The target was the bacterial Rho-binding antiterminator: MSRISQDDVGRCDFLDVLEEAVTRGRPVAVQLRAGETFIDQLLDVLTENGDEFAVFRQHDRVSIGEISAVSRPEPSRAP

The starting binder was a nanobody, numbered sequentially: QVQLQESGGGLVQPGGSLRLSCAASGTISSLYVVGWYRQAPGKERELVASITRSGRILYAESVEGRFTISRDNVKNTLYLQMNSLKPEDTAMYYCRDMWYRSWGQGTQVTVSS

Folding the sequences together gives this model.
């Protein structure tokens, strides 16, 4: 998938993109609003106390509101 | 914060079965996203299986069809039923809570004739 921005598509459509990534079981590239980026496998999207969270295999869980965008990881090119 | 305690490991012959348990305790009453990892000597820890609170399950390709993960949300207990065990399954098995990022101490599984 190309880069999907939460601000461009809206929360509901963004959550649908994340749920599809959970179902496919493959990693996503995550860009946080604070600027950090990482690649990880998304294990679940869930609601706790009125907030939505993305839960990852390796990284700490992240509130959906902290995510700017997600994309399909590009393969690394060896130098 | 949650504390995790694995049990049920042991020595078993190839083709045998074991059932691992992971009891959660601490300040919470339920597990959110939990799983089993394993680490063989000289290897990195790898995900074996995970299960969400809603029941969505993921298995590593190497164990699919042989292992079954389940959870009892009333007892906050996670299980791994391991059937058709192979020597390659020999490893320390760890329970993990991905929400609080807690690890258990591990339980050894050894598959040897």
């Amino acid at each position: 998938m190309s880069r999907i921005s939460q601000d461009d598509v809206g929360r509901c459509d963004f959550l649908d993109v994340l749920e599809e990534a959970v179902t496919r079981g493959r990693p996503v590239a995550v860009q946080l609003r604070a600027g950090e980026t990482f690649i990880d496998q998304l294990l679940d999207v869930l609601t706790e106390n009125g907030d939505e969270f993305a839960v990852f295999r390796q990284h700490d869980r992240v509130s959906i509101g902290e995510i700017s965008a997600v994309s399909r990881p590009e393969p690394s090119r060896a130098p | 914060q949650v504390q995790l305690q694995e049990s049920g490991g042991g020595l078993v012959q190839p083709g045998g079965s074991l059932r691992l348990s992971c009891a959660a305790s601490g300040t919470i009453s339920s597990l959110y996203v939990v799983g089993w990892y394993r680490q063989a000597p000289g290897k990195e820890r790898e995900l074996v299986a995970s299960i969400t609170r809603s029941g969505r399950i993921l298995y590593a390709e190497s164990v699919e069809g042989r292992f079954t993960i389940s959870r009892d949300n009333v007892k906050n207990t996670l299980y791994l039923q391991m059937n058709s065990l192979k020597p390659e399954d020999t490893a320390m098995y760890y329970c993990r809570d991905m929400w609080y990022r807690s690890w258990g101490q591990g339980t050894q599984v050894t598959v040897s004739s």

Every structure and binding change here came from a computational model, and none was measured.

## Mutant 1

We began with Arg53→Ser + Met98→Ile, in the binder's CDR2 and CDR3 loops. The starting nanobody had no reliable pose, so its contacts were unknown. Predicted binding improved, and this became the working design. Ile98 rested against target Leu43, while Ser53 just grazed target Leu46. Either mutation could have been responsible.

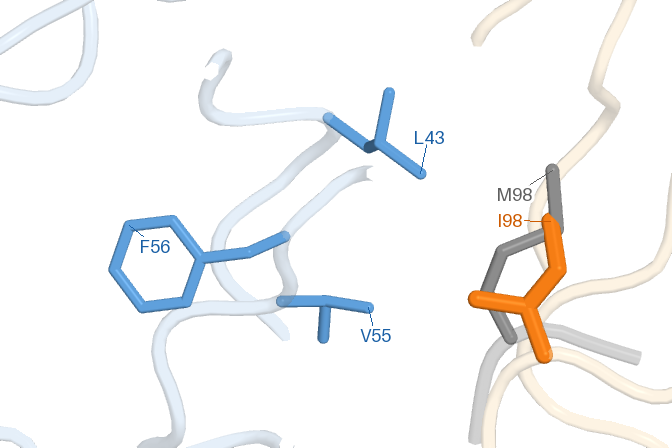
Met98→Ile near target Leu43, Val55 and Phe56, with the old side chain gray, the new one orange and target residues blue. Throughout, dashed lines are the polar contacts of just the one model drawn; a bond that most other predictions lack is treated as absent in the text.

## Mutant 2

Next came Tyr32→Phe + Leu58→Thr. Tyr32, in CDR1, had leaned on target Glu48, and Leu58, in CDR2, on target Leu43. The predicted consequence for complex formation was a large loss. No convincing pose emerged to show whether the missing hydroxyl or the lost leucine mattered more.

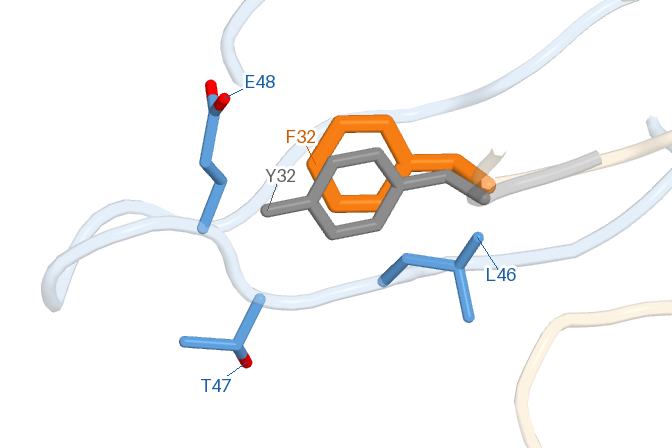
Tyr32→Phe, laid onto the earlier pose, near target Leu46 and Glu48.

## Mutant 3

Trp99→Leu shrank a CDR3 residue that covered target Leu46, Glu48, Phe53, Val55 and Arg61, with a backbone hydrogen bond to that arginine. There was reason to expect much weaker binding. The nanobody could no longer be placed reliably, suggesting that this design depended on the broad ring.

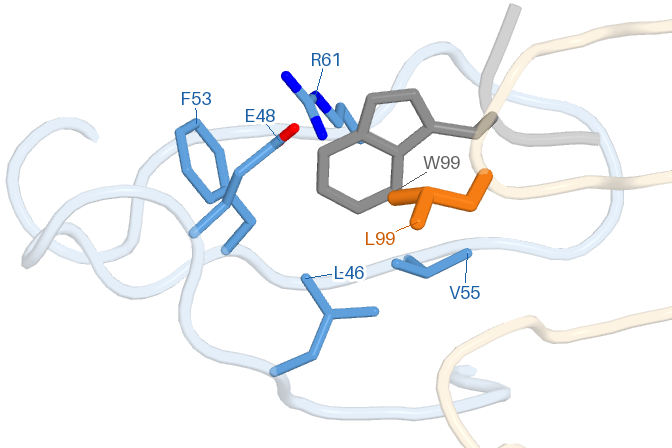
Trp99→Leu among target Leu46, Glu48, Phe53, Val55 and Arg61.

## Mutant 4

Arg56→Met + Arg101→Leu removed two positive charges. Arg56, in CDR2, had formed salt bridges with target Glu19 and Asp44 and touched Val22. Arg101, in CDR3, had hydrogen-bonded to the target's Gln58 backbone and touched Asp60. I'd call the pair a predicted loser. Contact with target Val22 and Asp60 survived, but the polar bonds vanished, which probably explained the decline.

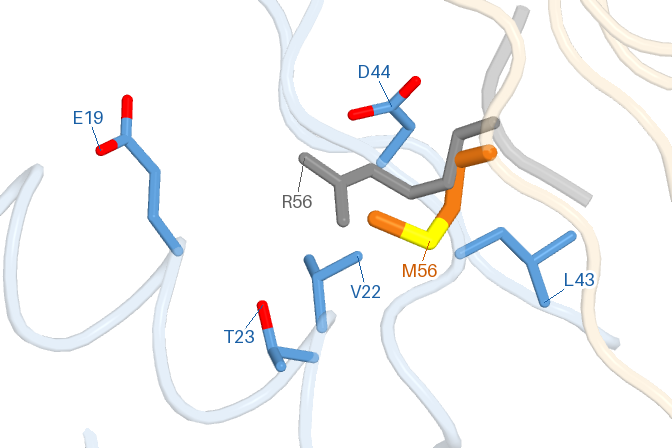
Arg56→Met near target Glu19, Val22 and Asp44.

## Mutant 5

Then came Tyr32→Trp + Tyr100→Gly + Arg101→Lys. Both tyrosines had met target Glu48, CDR3's Tyr100 only faintly, while Arg101 had reached target Gln58 and Asp60. With the working design as the baseline, the trio sharply lowered predicted affinity. Without a dependable pose, I couldn't separate added bulk, backbone flexibility and altered hydrogen bonding as causes.

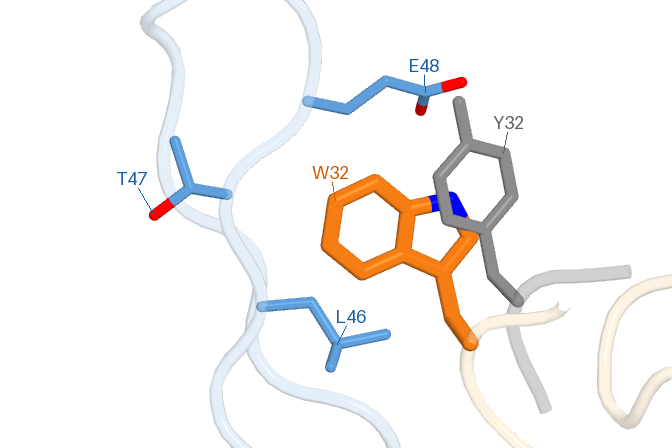
Tyr32→Trp beside target Leu46, Thr47 and Glu48.

## Mutant 6

Ile98→Arg + Arg101→His changed the isoleucine lying on target Leu43 and the arginine at target Gln58 and Asp60. Modelled binding worsened greatly, and the pose became uncertain. A charge beside a hydrophobic patch was a plausible cause, though the histidine may have contributed.

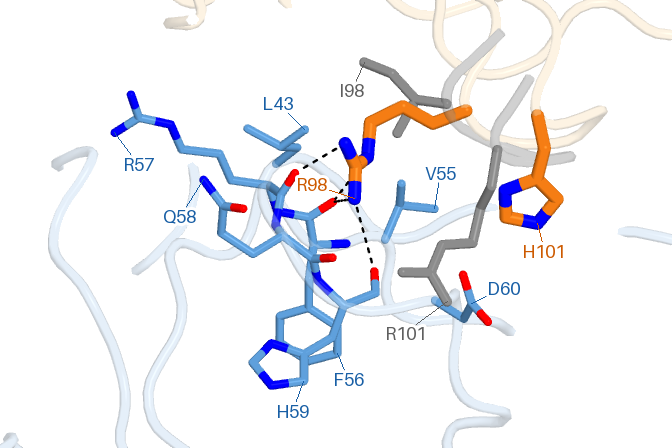
Ile98→Arg + Arg101→His near target Leu43, Val55, Gln58 and Asp60.

## Mutant 7

Ser54→Arg replaced a small CDR2 residue that hydrogen-bonded to target Asp44. There was reason to expect weaker binding. No trustworthy pose remained; perhaps, with these neighbours, arginine couldn't make up for the serine's bond.

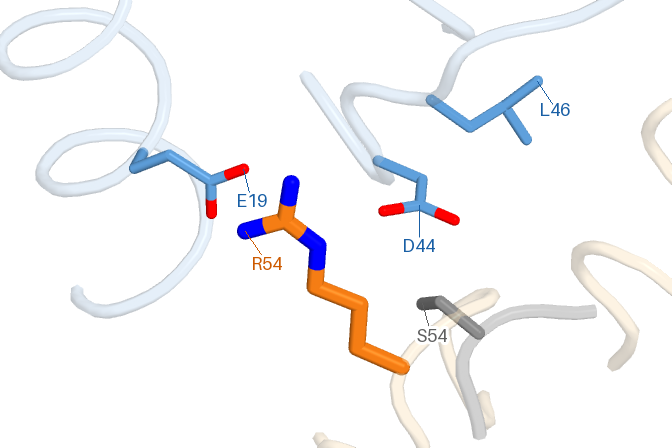
Ser54→Arg near target Glu19, Asp44 and Leu46.

## Mutant 8

Ser54→Arg + Leu58→Thr altered both the serine bonded to target Asp44 and the leucine against target Leu43. The computed consequence was a large loss, again without a settled pose. Since this fared worse than Ser54→Arg alone, Leu58's hydrophobic contact probably counted.

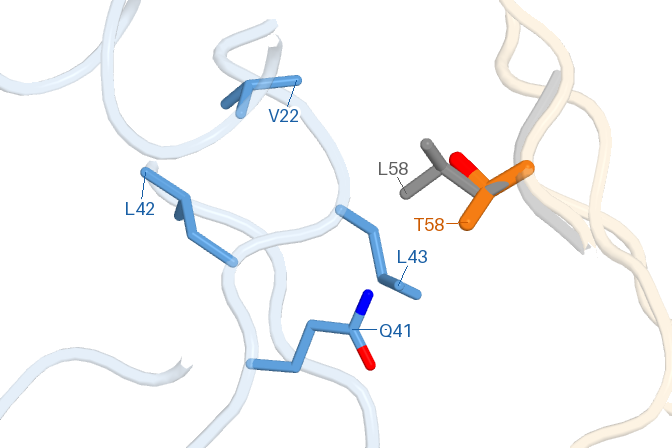
Leu58→Thr, laid onto the earlier pose, near target Gln41 and Leu43.

## Mutant 9

Thr52→Asn + Ser54→Arg + Trp99→Leu replaced two CDR2 residues hydrogen-bonded to target Asp44, plus the ring spanning the target's Leu46 patch. With the working design as the baseline, this raised predicted affinity, and all three were carried forward.

Asn52 hydrogen-bonded to the target's Leu43 backbone, and binder Ser53 now bonded to target Asp44. Arg54 formed a salt bridge with target Glu19, while binder Arg56 lost both its bridges. Leu99 still touched target Leu46 and kept the backbone bond to Arg61.

So two mutations that had hurt separately appeared in a successful combination. Perhaps Asn52 let CDR2 rearrange its bonds, but it was never tested alone.

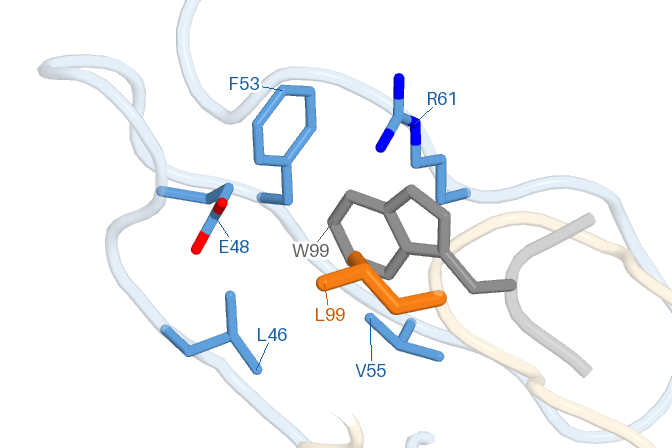
Trp99→Leu with target Leu46, Glu48, Phe53, Val55 and Arg61.

## Mutant 10

Leu99→Phe put a ring where leucine had touched target Leu46 and made a backbone bond to Arg61. Predicted affinity stayed near baseline, so leucine remained. Phenylalanine added packing against target Glu48, Phe53, Val55 and Arg61, but other contacts came and went, possibly cancelling the benefit.

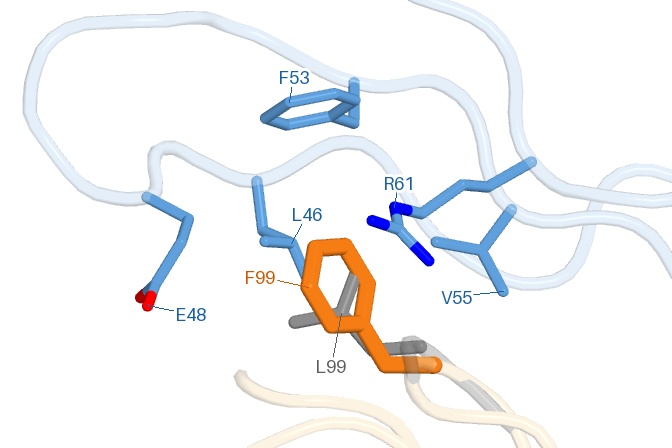
Leu99→Phe among target Leu46, Glu48, Phe53, Val55 and Arg61.

## Mutant 11

Tyr100→Arg replaced a residue that by now lay against target Glu48 and hydrogen-bonded to it. Predicted binding improved, and the mutation joined the working design. Arg100 made a salt bridge with that glutamate, suggesting that an opposite charge suited it better than a neutral hydroxyl.

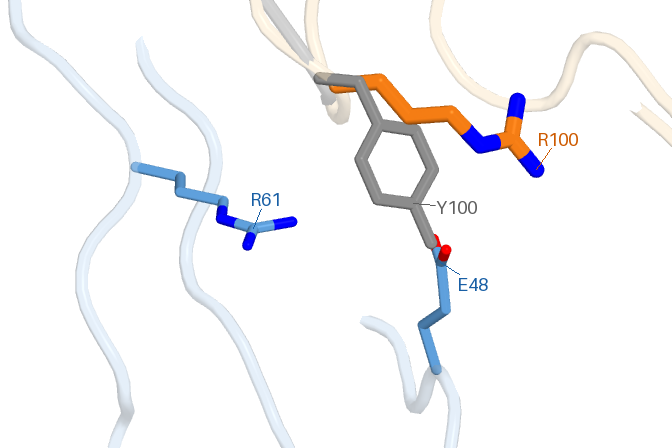
Tyr100→Arg near target Glu48 and Arg61.

## Mutant 12

Tyr32→Lys changed a CDR1 residue now resting on target Leu46. The modelled consequence was a gain, and it was kept. Lysine preserved that contact and added another salt bridge to target Glu48. Its hydrocarbon stem and charged tip apparently served both neighbours.

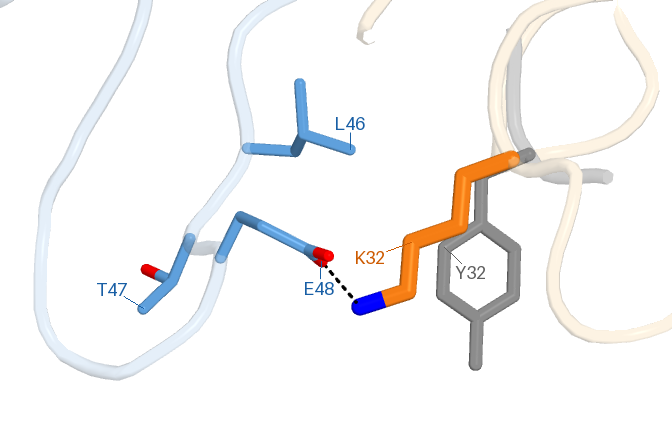
Tyr32→Lys beside target Leu46, Thr47 and Glu48.

## Mutant 13

Next was Val33→Tyr + Ser53→Asp + Arg54→Lys. Val33, in CDR1, had nestled against target Asp44, Leu46 and Val55; Ser53 had bonded to target Asp44, and Arg54 to target Glu19. There was reason to expect far weaker binding. The pose was unresolved, but crowding by tyrosine and repulsion between aspartates were both plausible.

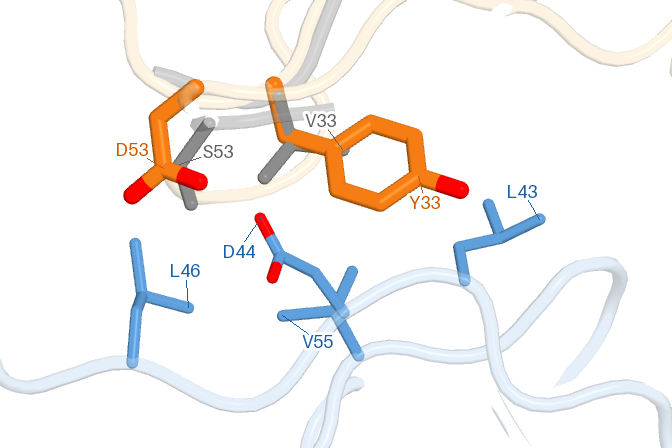
Val33→Tyr + Ser53→Asp, laid onto the earlier pose, near target Asp44, Leu46 and Val55.

## Mutant 14

Ser50→Thr added a methyl group to a CDR2 residue that only brushed target Leu43. I'd call it a loser for predicted binding. Threonine made the same glancing contact, so the contacts didn't explain the result.

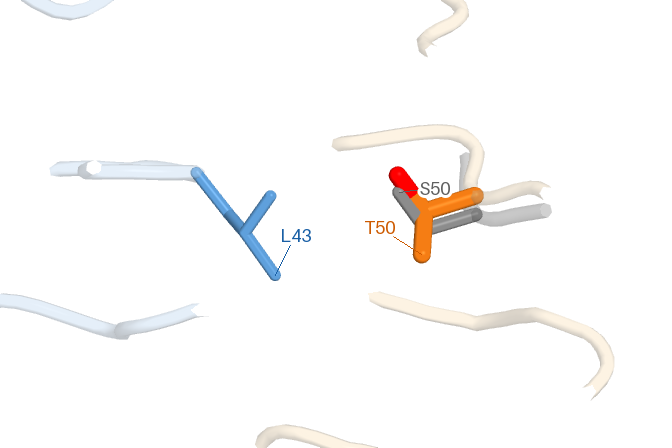
Ser50→Thr beside target Leu43.

## Mutant 15

Ile98→Val shortened the side chain lying on target Leu43 and Val55. Against the working design, it greatly lowered computed affinity. Val98 met target Thr23 instead, and binder Arg100 lost its bridge to target Glu48. Apparently, removing one carbon was enough to shift the modelled pose.

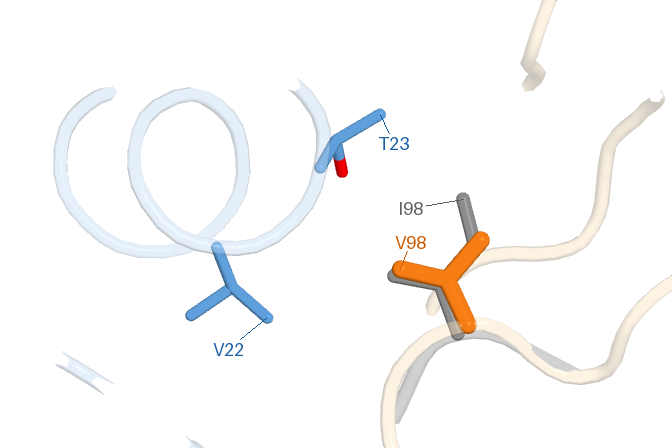
Ile98→Val near target Val22 and Thr23, with the old binder laid onto the new pose.

## Mutant 16

Arg56→Tyr replaced an arginine that now touched target Thr23 and hydrogen-bonded to the target backbone at Val22 and Thr23. Predicted binding worsened. Tyrosine still touched the threonine but made neither bond, which was the likely cost.

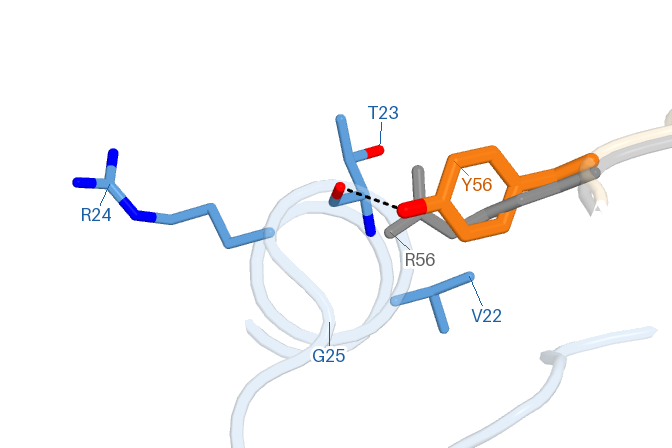
Arg56→Tyr near target Val22, Thr23 and Arg24.

## Mutant 17

Ile98→Met restored the starting residue where isoleucine had met target Leu43 and Val55. The prediction showed essentially no difference, and isoleucine stayed. Methionine reached the same pair, so either seemed long enough. That hinted that Arg53→Ser had driven the first gain, although the surroundings had since changed.

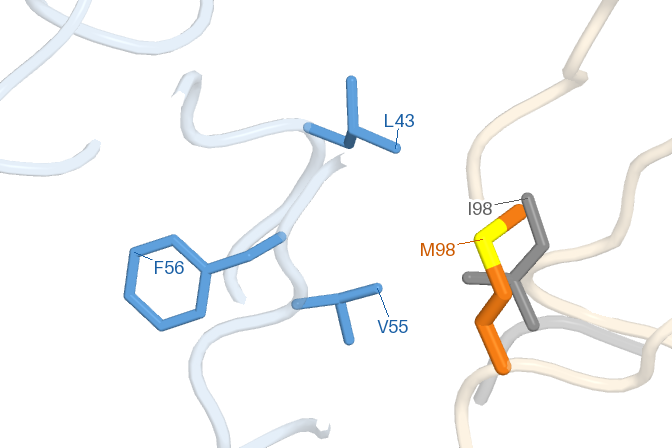
Ile98→Met near target Leu43, Val55 and Phe56.

## Mutant 18

Arg101→Asn replaced a residue that touched target Asp60 and sat near target Arg61. There was reason to expect stronger binding, and this became the working design. Asn101 hydrogen-bonded to the aspartate and probably also relieved repulsion between the two arginines.

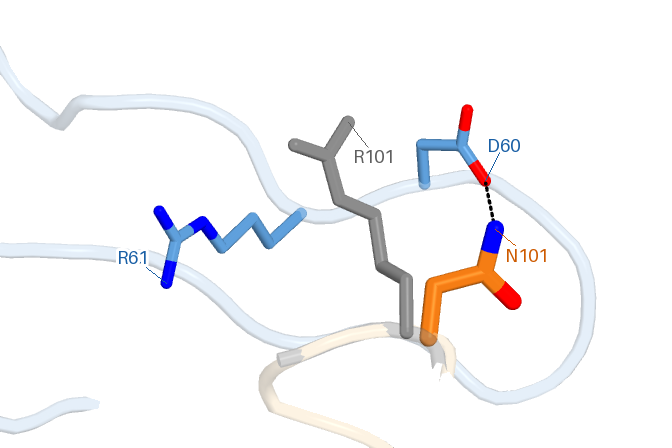
Arg101→Asn beside target Asp60 and Arg61.

## Mutant 19

Ser53→Arg + Leu58→Met + Leu99→Phe spanned two loops. Ser53 had bonded to target Asp44, Leu58 had touched target Gln41, and Leu99 had met target Leu46, Glu48 and Arg61. I'd call this a heavy predicted loser, with no credible pose. I suspected bulky Arg53, also present in the unplaced starting design, but nothing isolated it.

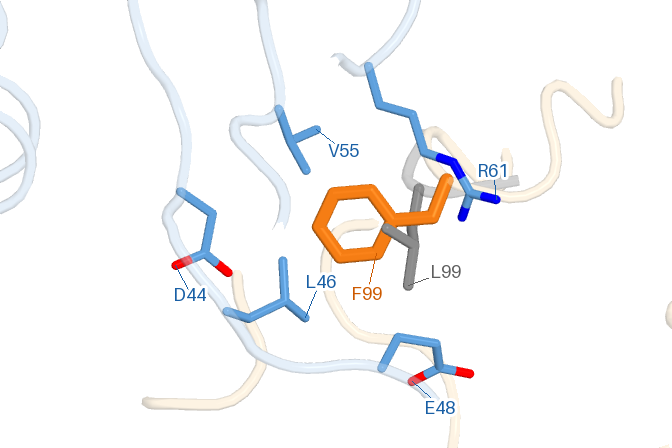
Leu99→Phe, laid onto the earlier pose, near target Leu46, Glu48 and Arg61.

## The design and its lessons

The best design was mutant 18, with a confidently modelled interface and far better predicted binding than the start: QVQLQESGGGLVQPGGSLRLSCAASGTISSLKVVGWYRQAPGKERELVASINSRGRILYAESVEGRFTISRDNVKNTLYLQMNSLKPEDTAMYYCRDILRNSWGQGTQVTVSS

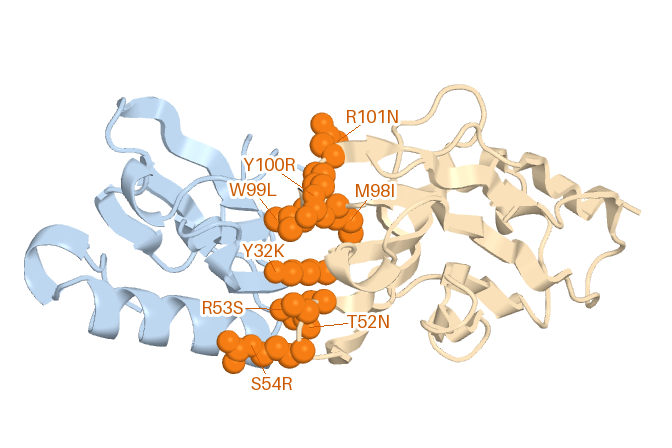
The whole final complex, with the target pale blue, the binder pale orange and side chains changed from the start as orange spheres.

So what did this target want? The predictions favored positive charges facing its glutamates: binder Lys32 and Arg100 at target Glu48, and binder Arg54 at target Glu19. Beside target Asp60 and Arg61, they preferred a neutral hydrogen-bonding residue, binder Asn101.

They also favored a polar network in CDR2, with Asn52 and Arg56 bonding to the target backbone and small Ser53 holding target Asp44. For packing, they favored binder Val33, Leu58, and isoleucine or methionine at 98, around target Gln41, Leu43, Leu46 and Val55. Leucine or phenylalanine served at binder position 99 once CDR2 had changed.

They argued against shortening binder residue 98, adding a methyl at 50 or giving up Arg56's hydrogen bonds. Less certainly, they disfavored bulk at 33 and charge at 53 or 98. And they rewarded trying combinations, since Arg54 and Leu99 were accepted only together and alongside Asn52.